User: An arginine in a loop stands out at this mostly helical site on bacterial 4-oxalocrotonate tautomerase. How does my nanobody meet it?

Target: MAQVKIYGIDTHLDLIKEQLSDVIHDCVVEALQFPEDKKFHRFFPMKKENMFYPENRSQAYTIIEIMMMEGRTVQTKKRLIQLLFERIRKELRIQAIDIEIVMQEAPAYQFGFRGMAGDEMLLDYKVVI

Starting nanobody: QVQLVESGGGLVQAGGSLRLSCAASGRYFSKYAVGWFRQAPGKEREIVGAITSNGDSTYYADSVRGRVTISRDYAQNTVYLQMNSLKPEDTAVYYCAAFFDIYQRILVDPSEYSYWGQGTQVTVSS

Backbone model:
Amino acid sequence: MAQVKIYGIDTHLDLIKEQLSDVIHDCVVEALQFPEDKKFHRFFPMKKENMFYPENRSQAYTIIEIMMMEGRTVQTKKRLIQLLFERIRKELRIQAIDIEIVMQEAPAYQFGFRGMAGDEMLLDYKVVI
Amino acid sequence: QVQLVESGGGLVQAGGSLRLSCAASGRYFSKYAVGWFRQAPGKEREIVGAITSNGDSTYYADSVRGRVTISRDYAQNTVYLQMNSLKPEDTAVYYCAAFFDIYQRILVDPSEYSYWGQGTQVTVSS
């Protein structure tokens, strides 16, 4: 389970959201060996006056929050972060200074989907990697 | 991600014409601007021309102005470079390149382009 929230300035984020969603998901699939059909993304376009950030950020400033089940190694998580910076710059021409990534983890029993707690079901993908 | 494949290169006599094709695979190609570049032996890659993602604006380098036309076919995910009145100095490897274009910009610097084809050779004999 990977739940992704994406925040950015509405005049920029609204123009890129479909491409950015695909880029993020491709990175998650590649780095975490995640199923391609399990995309759960939510976009939060915000008025510029409602976002506060350092002066060296641009109108492309974007925050990506990824919530997932525990079990991946530090190396795997760092690879996901590196892949996100590389692919977003290549695909969308957003500089690394404009991207913030926060990864959050919780035990499987803290996730609920398909009517069950996450530790009560068989998953079709690996979590310990 | 976008994959680009050029075709249509070859040997042609001076004064002749060629049409190069840049076929794309991948999602959202209609959101990408495309540039045609060329590189002669021992020279830097240089722009030939470019077209915006929406097709409304084109650019042509002075060395080819009036002799080339860029067009695109959204249904076939293909961009064309029609070259007429070819000269021996047009001999080069020709590349198509693309970048994600939400602002309908013309970019002439090769470093601004994210995806590149493998190139197709154009040789113009005198």
């Amino acid at each position: 389970m990977a739940q992704v929230k994406i925040y950015g300035i509405d005049t920029h984020l609204d123009l890129i959201k479909e491409q950015l969603s695909d880029v993020i998901h491709d990175c998650v699939v590649e780095a975490l060996q995640f199923p391609e059909d399990k995309k759960f993304h939510r976009f939060f376009p915000m008025k510029k006056e409602n976002m506060f950030y350092p002066e060296n950020r641009s109108q492309a400033y974007t925050i990506i929050e990824i919530m997932m089940m525990e079990g991946r190694t530090v190396q795997t998580k760092k690879r996901l972060i590196q892949l996100l910076f590389e692919r977003i710059r290549k695909e969308l021409r957003i500089q690394a200074i404009d991207i913030e990534i926060v990864m959050q983890e919780a035990p499987a029993y803290q996730f609920g989907f398909r009517g069950m707690a996450g530790d009560e079901m068989l998953l079709d993908y690996k979590v310990v990697i | 991600q976008v994959q680009l494949v050029e075709s249509g290169g070859g040997l042609v006599q001076a004064g002749g014409s060629l049409r190069l094709s840049c076929a794309a695979s991948g999602r959202y190609f209609s959101k990408y601007a495309v540039g045609w570049f060329r590189q002669a032996p021992g020279k830097e890659r240089e722009i030939v021309g470019a077209i915006t993602s929406n097709g409304d604006s084109t650019y042509y380098a002075d060395s080819v102005r009036g002799r080339v036309t860029i067009s695109r076919d959204y249904a076939q995910n293909t961009v064309y470079l029609q070259m007429n009145s070819l000269k021996p100095e047009d001999t080069a490897v020709y590349y198509c390149a693309a970048f994600f274009d939400i602002y309908q910009r013309i970019l002439v610097d090769p470093s601004e382009y994210s995806y590149w084809g493998q190139g197709t050779q154009v040789t113009v004999s005198s």

Advisor: That is the target's R93, which the binder's CDR3 meets with F99, E112 and R105. CDR3 also covers the target's L15, I16 and K90 to L92, while CDR1 lies along E18, Q19 and D22. Numbering is sequential along each chain, with no antibody scheme. All structures and binding effects here come from computation rather than experiment. Each variant mutates the binder and is compared with the incumbent, the best design so far.

User: Is the Y103R, Y115L variant predicted to enhance binding?

Advisor: No, it reduces predicted binding. The binder's Y115 packs on the target's K90 and E91 and hydrogen bonds to E91, while Y103 only grazes H12, L15 and Q59. The variant has no reliable pose, so its contacts are unknown. Losing the better-connected tyrosine may matter more.

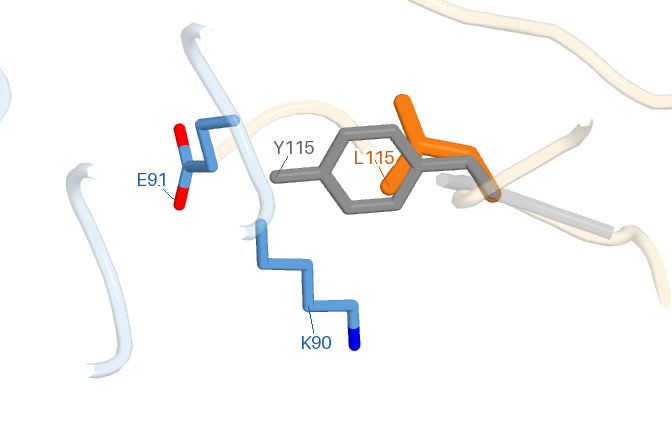
Y115L beside the target's K90 and E91, with the old side chain gray, the new one orange and target residues blue. Dashes in these pictures mark polar contacts in a single prediction; the discussion ignores those that don't recur across predictions.

User: Evaluate Y28V with Y32L: better binder, worse binder, or equivalent?

Advisor: A worse binder, by prediction, with an uncertain placement. Y28 lies on the target's E18, Q19 and D22 and hydrogen bonds to D22; Y32 hydrogen bonds to Q19 and E91. Neither aliphatic replacement can offer such bonds to this polar surface.

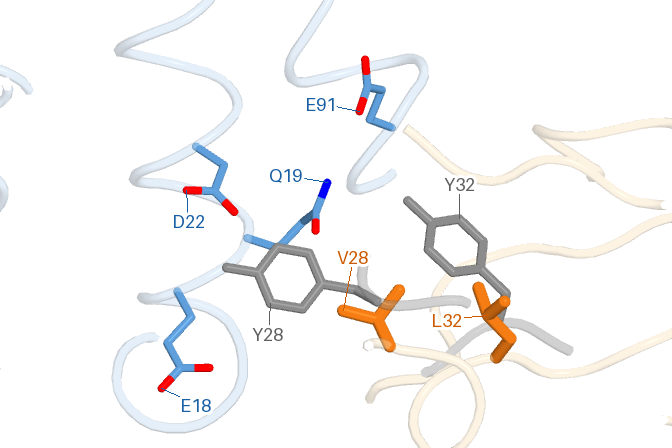
Y28V and Y32L with the target's E18, Q19, D22 and E91.

User: Briefly: R27H plus E112L, and binding?

Advisor: The pair is predicted to impair it, leaving no dependable pose. R27 forms a salt bridge with the target's D22, and E112 with R93. Histidine is shorter than arginine and mostly neutral, and leucine is uncharged, so both pairings probably go.

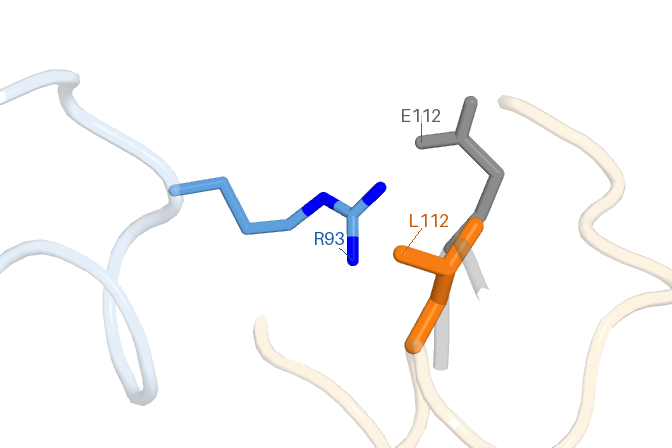
E112L beside the target's R93.

User: State how F100Y with S114E alters the interaction.

Advisor: The modelled interaction is diminished, and its geometry is unresolved. F100 packs on the target's I16, Q19 and L92, a largely greasy spot where an added hydroxyl may be unwelcome. S114 rests on K90 and hydrogen bonds to its backbone. Either mutation could be responsible.

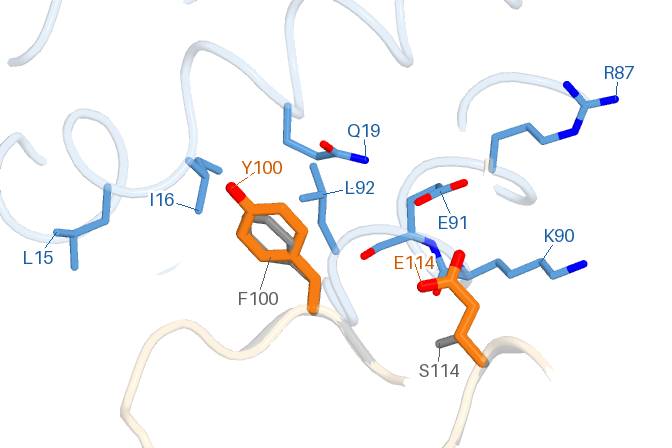
F100Y and S114E laid onto the incumbent's pose, near the target's I16, Q19, K90 and L92.

User: Describe the change in predicted affinity from F100G with S114G.

Advisor: Predicted affinity falls, and no clear binding mode emerges. Glycines remove both the ring against the target's I16 and L92 and the serine side chain at K90. They may also loosen CDR3.

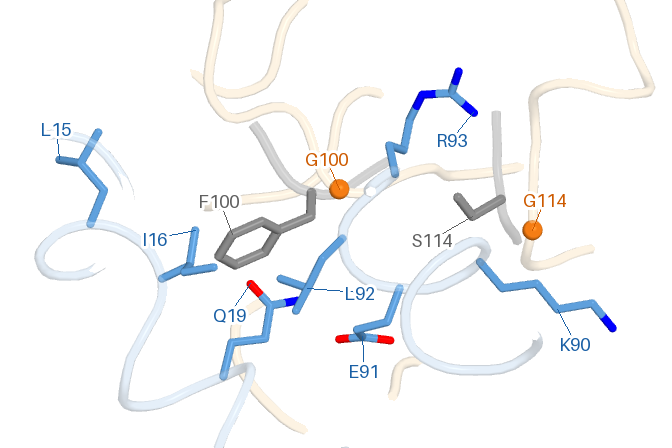
F100G and S114G with the target's I16, Q19, K90 and L92.

User: Does Y28N with Y115P disrupt association?

Advisor: Yes, predicted association is disrupted, with no trustworthy pose. Asparagine can hydrogen bond but lacks Y28's broad face for the target's E18, Q19 and D22. Proline gives up Y115's ring against K90 and E91 and constrains the backbone.

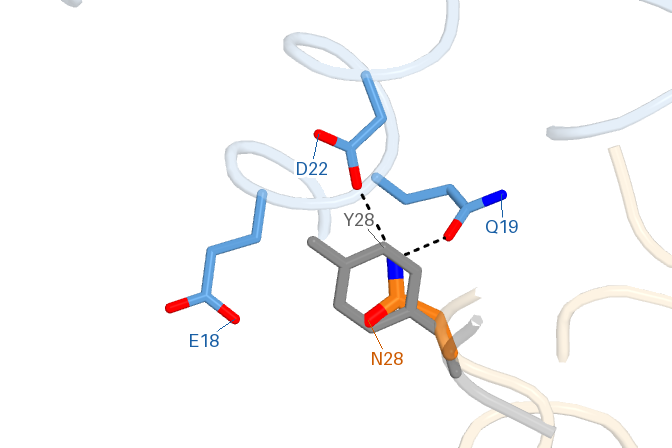
Y28N beside the target's E18, Q19 and D22.

User: Does the R27T, Y115N variant enhance binding?

Advisor: No, binding is expected to weaken, and the binder's position is uncertain. Threonine cannot reproduce R27's salt bridge to the target's D22, and asparagine offers K90 and E91 less surface than Y115 does.

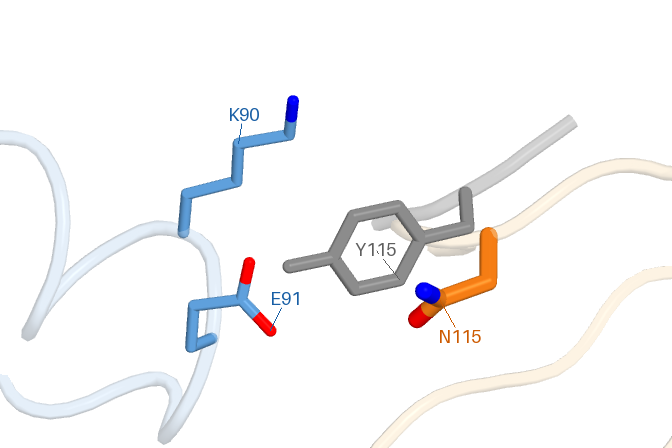
Y115N beside the target's K90 and E91.

User: Evaluate I102L with S114E: better, worse, or equivalent?

Advisor: A far better binder in the prediction, and the new incumbent. L102 keeps isoleucine's packing on the target's L15 and I16 and also reaches H12, perhaps because it branches farther from the backbone. E114 trades serine's hydrogen bond to K90 for a salt bridge with the target's R89, while still resting on K90.

Elsewhere, the binder's Y28, K31 and Y32 gain hydrogen bonds to the target backbone at E18, L15 and E91 respectively, and Y115 loses its bond to E91. Neither mutation earns sole credit, but since S114E is tolerated here, F100Y looks the likelier problem in the earlier pairing.

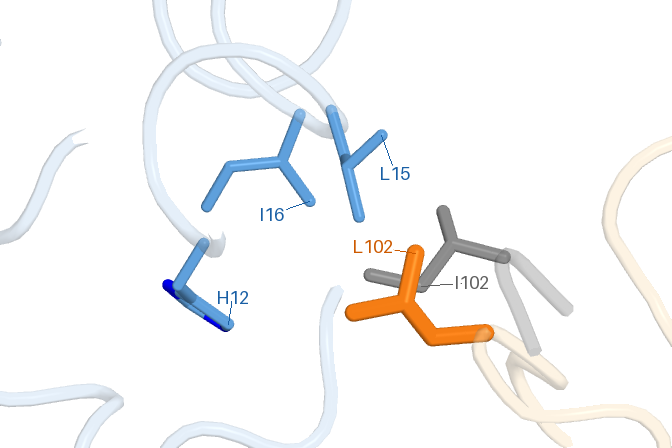
I102L with the target's H12, L15 and I16.

User: Briefly: Y28E plus Y103F, and binding?

Advisor: They severely impair predicted binding, and the pose becomes unreliable. Glutamate replaces Y28's ring with a negative charge beside the target's acidic E18 and D22, where repulsion is plausible. Phenylalanine lacks the hydroxyl for the hydrogen bond that Y103 makes to Q59 in the incumbent.

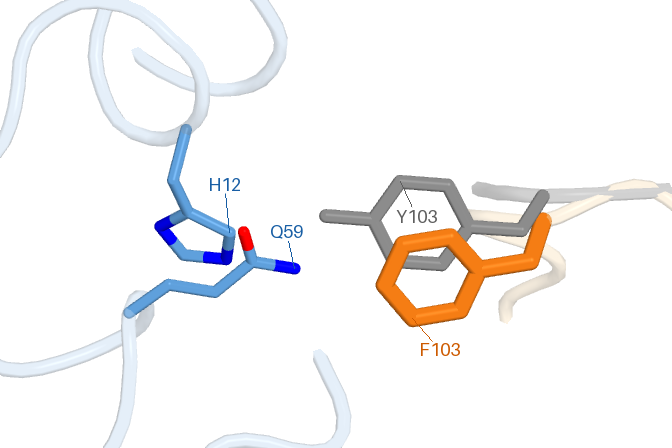
Y103F laid onto the incumbent's pose, near the target's H12 and Q59.

User: State how E112K with Y115M alters the interaction.

Advisor: The computed interaction is greatly diminished, without a credible pose. Lysine puts a positive charge where E112 pairs with the target's positive R93. Methionine substitutes a flexible chain for the flat ring on K90 and E91. Both could contribute.

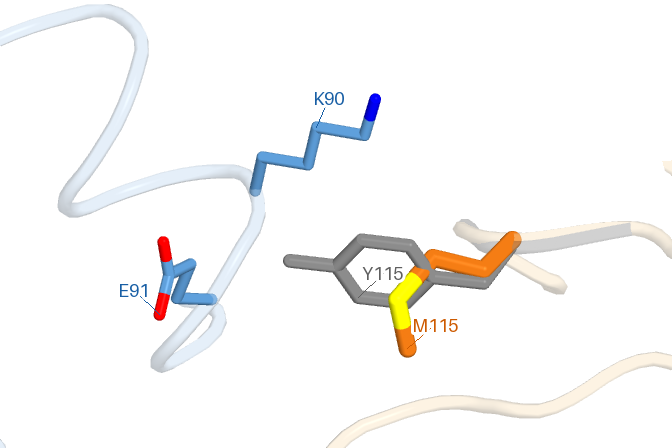
Y115M laid onto the incumbent's pose, near the target's K90 and E91.

User: What happens to predicted affinity with Y28R and Y115M?

Advisor: It falls sharply, and the complex cannot be placed with confidence. Arginine might seem suited to the target's E18 and D22, but charge may not replace Y28's packing and hydrogen bonds. Y115M is present again, so the costs cannot be separated.

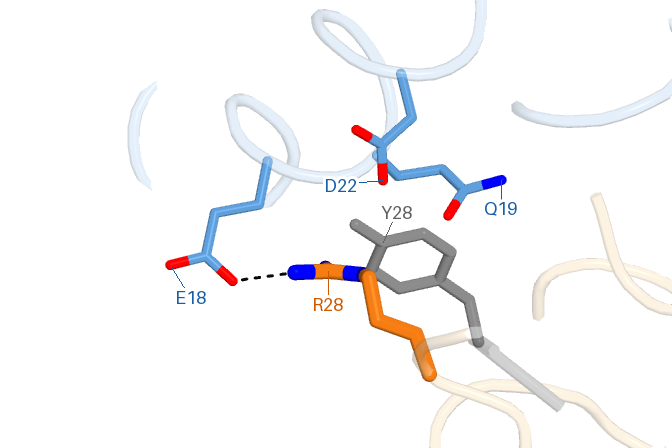
Y28R beside the target's E18, Q19 and D22.

User: Does F100M with E114Y disrupt association?

Advisor: Yes, the prediction is strong disruption, with no settled pose. F100 lies against the target's I16, Q19, E91 and L92, and methionine, though hydrophobic, may fill that space less well. Tyrosine also forfeits E114's salt bridge to R89.

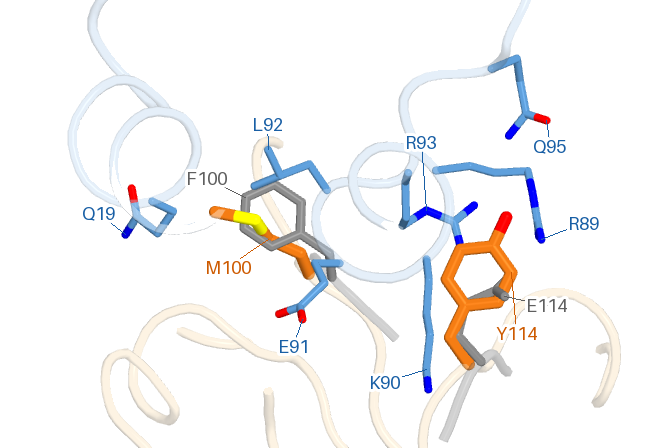
F100M and E114Y with the target's Q19, R89, K90, E91 and L92.

User: Does the R105E, E114S variant enhance binding?

Advisor: Yes, it enhances predicted binding and becomes the incumbent. R105 holds a like charge near the target's R93, whereas E105 forms a salt bridge with it. The restored S114 gives up R89 and regains the hydrogen bond to K90's backbone. F100 adds packing and a backbone hydrogen bond to R93, while E112 loses its own backbone bond there. Turning repulsion into attraction is a plausible cause, though it is not isolated.

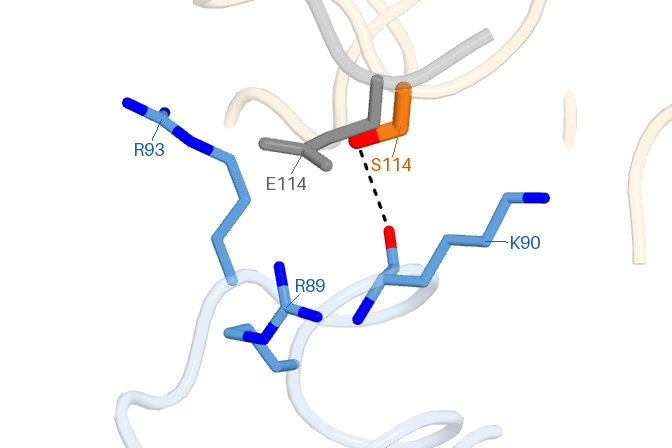
E114S with the target's R89, K90 and R93.

User: Evaluate F100N with S114Q: better, worse, or equivalent?

Advisor: A far worse predicted binder, with no convincing pose. Small, polar asparagine seems a poor substitute for a ring that now spans the target's I16, Q19 and E91 to R93. Glutamine may be too long to copy S114's bond to the K90 backbone.

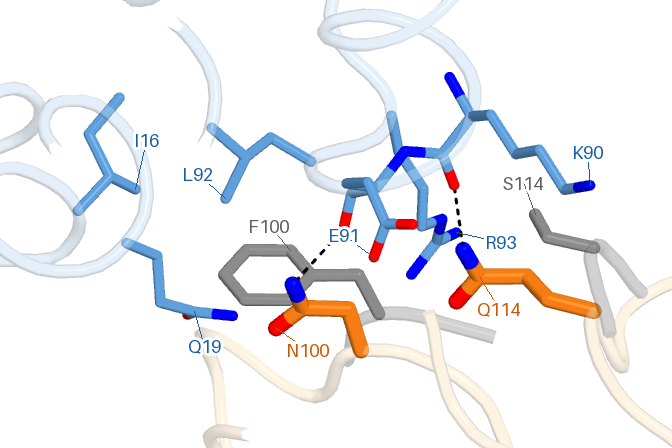
F100N and S114Q with the target's I16, Q19 and K90 to R93.

User: Briefly: K31R plus Y32N, and binding?

Advisor: They improve predicted binding, and the variant takes over as incumbent. R31 keeps lysine's hydrogen bond to the target's L15 backbone and adds one to Q19. N32 makes no stable contact, giving up tyrosine's bonds to Q19 and the E91 backbone. Nearby, R27 gains packing on D22 and a salt bridge with D26. Arginine's several donors may let it assume Y32's role at Q19, so that tyrosine appears dispensable in this setting.

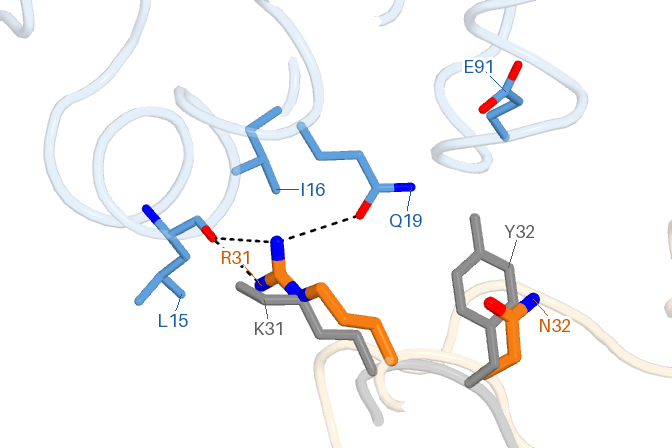
K31R and Y32N with the target's L15, I16, Q19 and E91.

User: State how F99L with Y115T alters the interaction.

Advisor: The predicted interaction is diminished. L99 packs on the target's R93 as phenylalanine does, but T115 merely brushes K90, where tyrosine covers K90 and E91. R27 also loses its packing on D22 and its bridge to D26, and F100 loses Q19. The smaller side chain at 115 is the more visible suspect, though F99L may contribute.

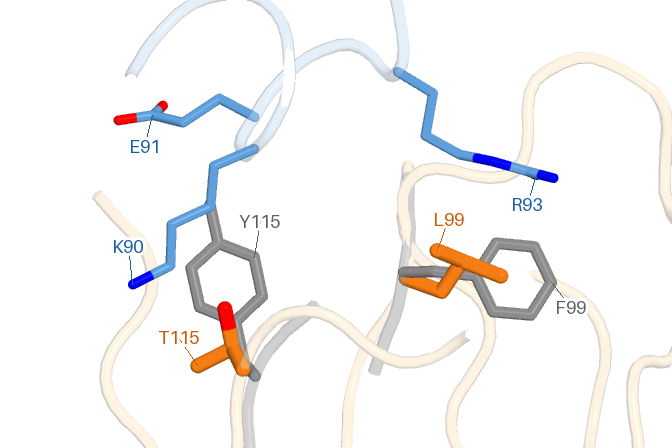
Y115T and F99L with the target's K90, E91 and R93.

User: Describe the change in predicted affinity from L102I with Y115R.

Advisor: Predicted affinity falls steeply. I102 touches the target's L15 and I16, just as leucine does in the incumbent. R115 packs on K90 and forms a salt bridge with E91, but brings its positive charge close to K90's. The binder's Q1 loses its hold on E91, and E112 its salt bridge to R93. Repulsion could explain some of this, as could a subtler misfit at 102 that the contacts do not reveal.

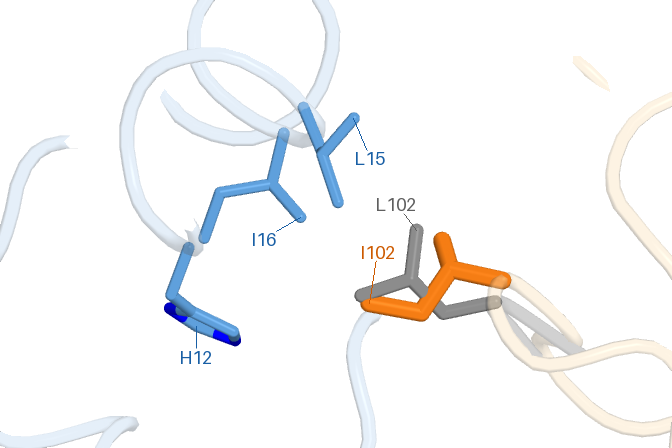
L102I with the target's H12, L15 and I16.

User: Which design is best overall?

Advisor: The incumbent carrying K31R, Y32N, I102L and R105E. It is predicted to bind far better than the start, with a confidently modelled interface.

Final nanobody: QVQLVESGGGLVQAGGSLRLSCAASGRYFSRNAVGWFRQAPGKEREIVGAITSNGDSTYYADSVRGRVTISRDYAQNTVYLQMNSLKPEDTAVYYCAAFFDLYQEILVDPSEYSYWGQGTQVTVSS

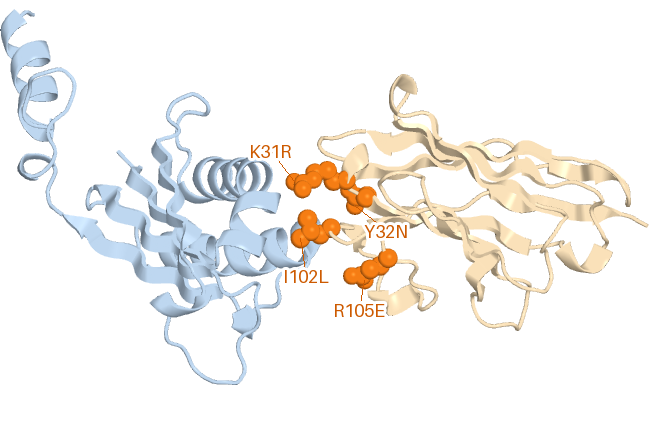
The whole final complex, with the target pale blue, the binder pale orange and side chains that differ from the start as orange spheres.

User: What does this target want from a binder?

Advisor: The predictions favor hydrophobic packing flanked by matched charges. The binder's F100 and L102 cover the target's I16, with F100 reaching L92 and L102 reaching L15. Tyrosines suit 28, against the target's Q19 and D22, and 115, against K90 and E91. Every variant replacing Y28, F100 or Y115 fares worse, although each carries a second mutation.

Around the target's R93, the predictions favor acids at binder positions 105 and 112, with F99 packed alongside. Arginine suits 27, facing the target's D22 and D26, and 31, bonding to L15 and Q19. The binder's Q1 and Y103 add hydrogen bonds to E91 and Q59. Position 114 accommodates serine or glutamate, and 32 can be small alongside R31.

They argue against replacing those central aromatic rings, placing positive charge beside the target's K90 or R93, or placing negative charge beside its E18 and D22.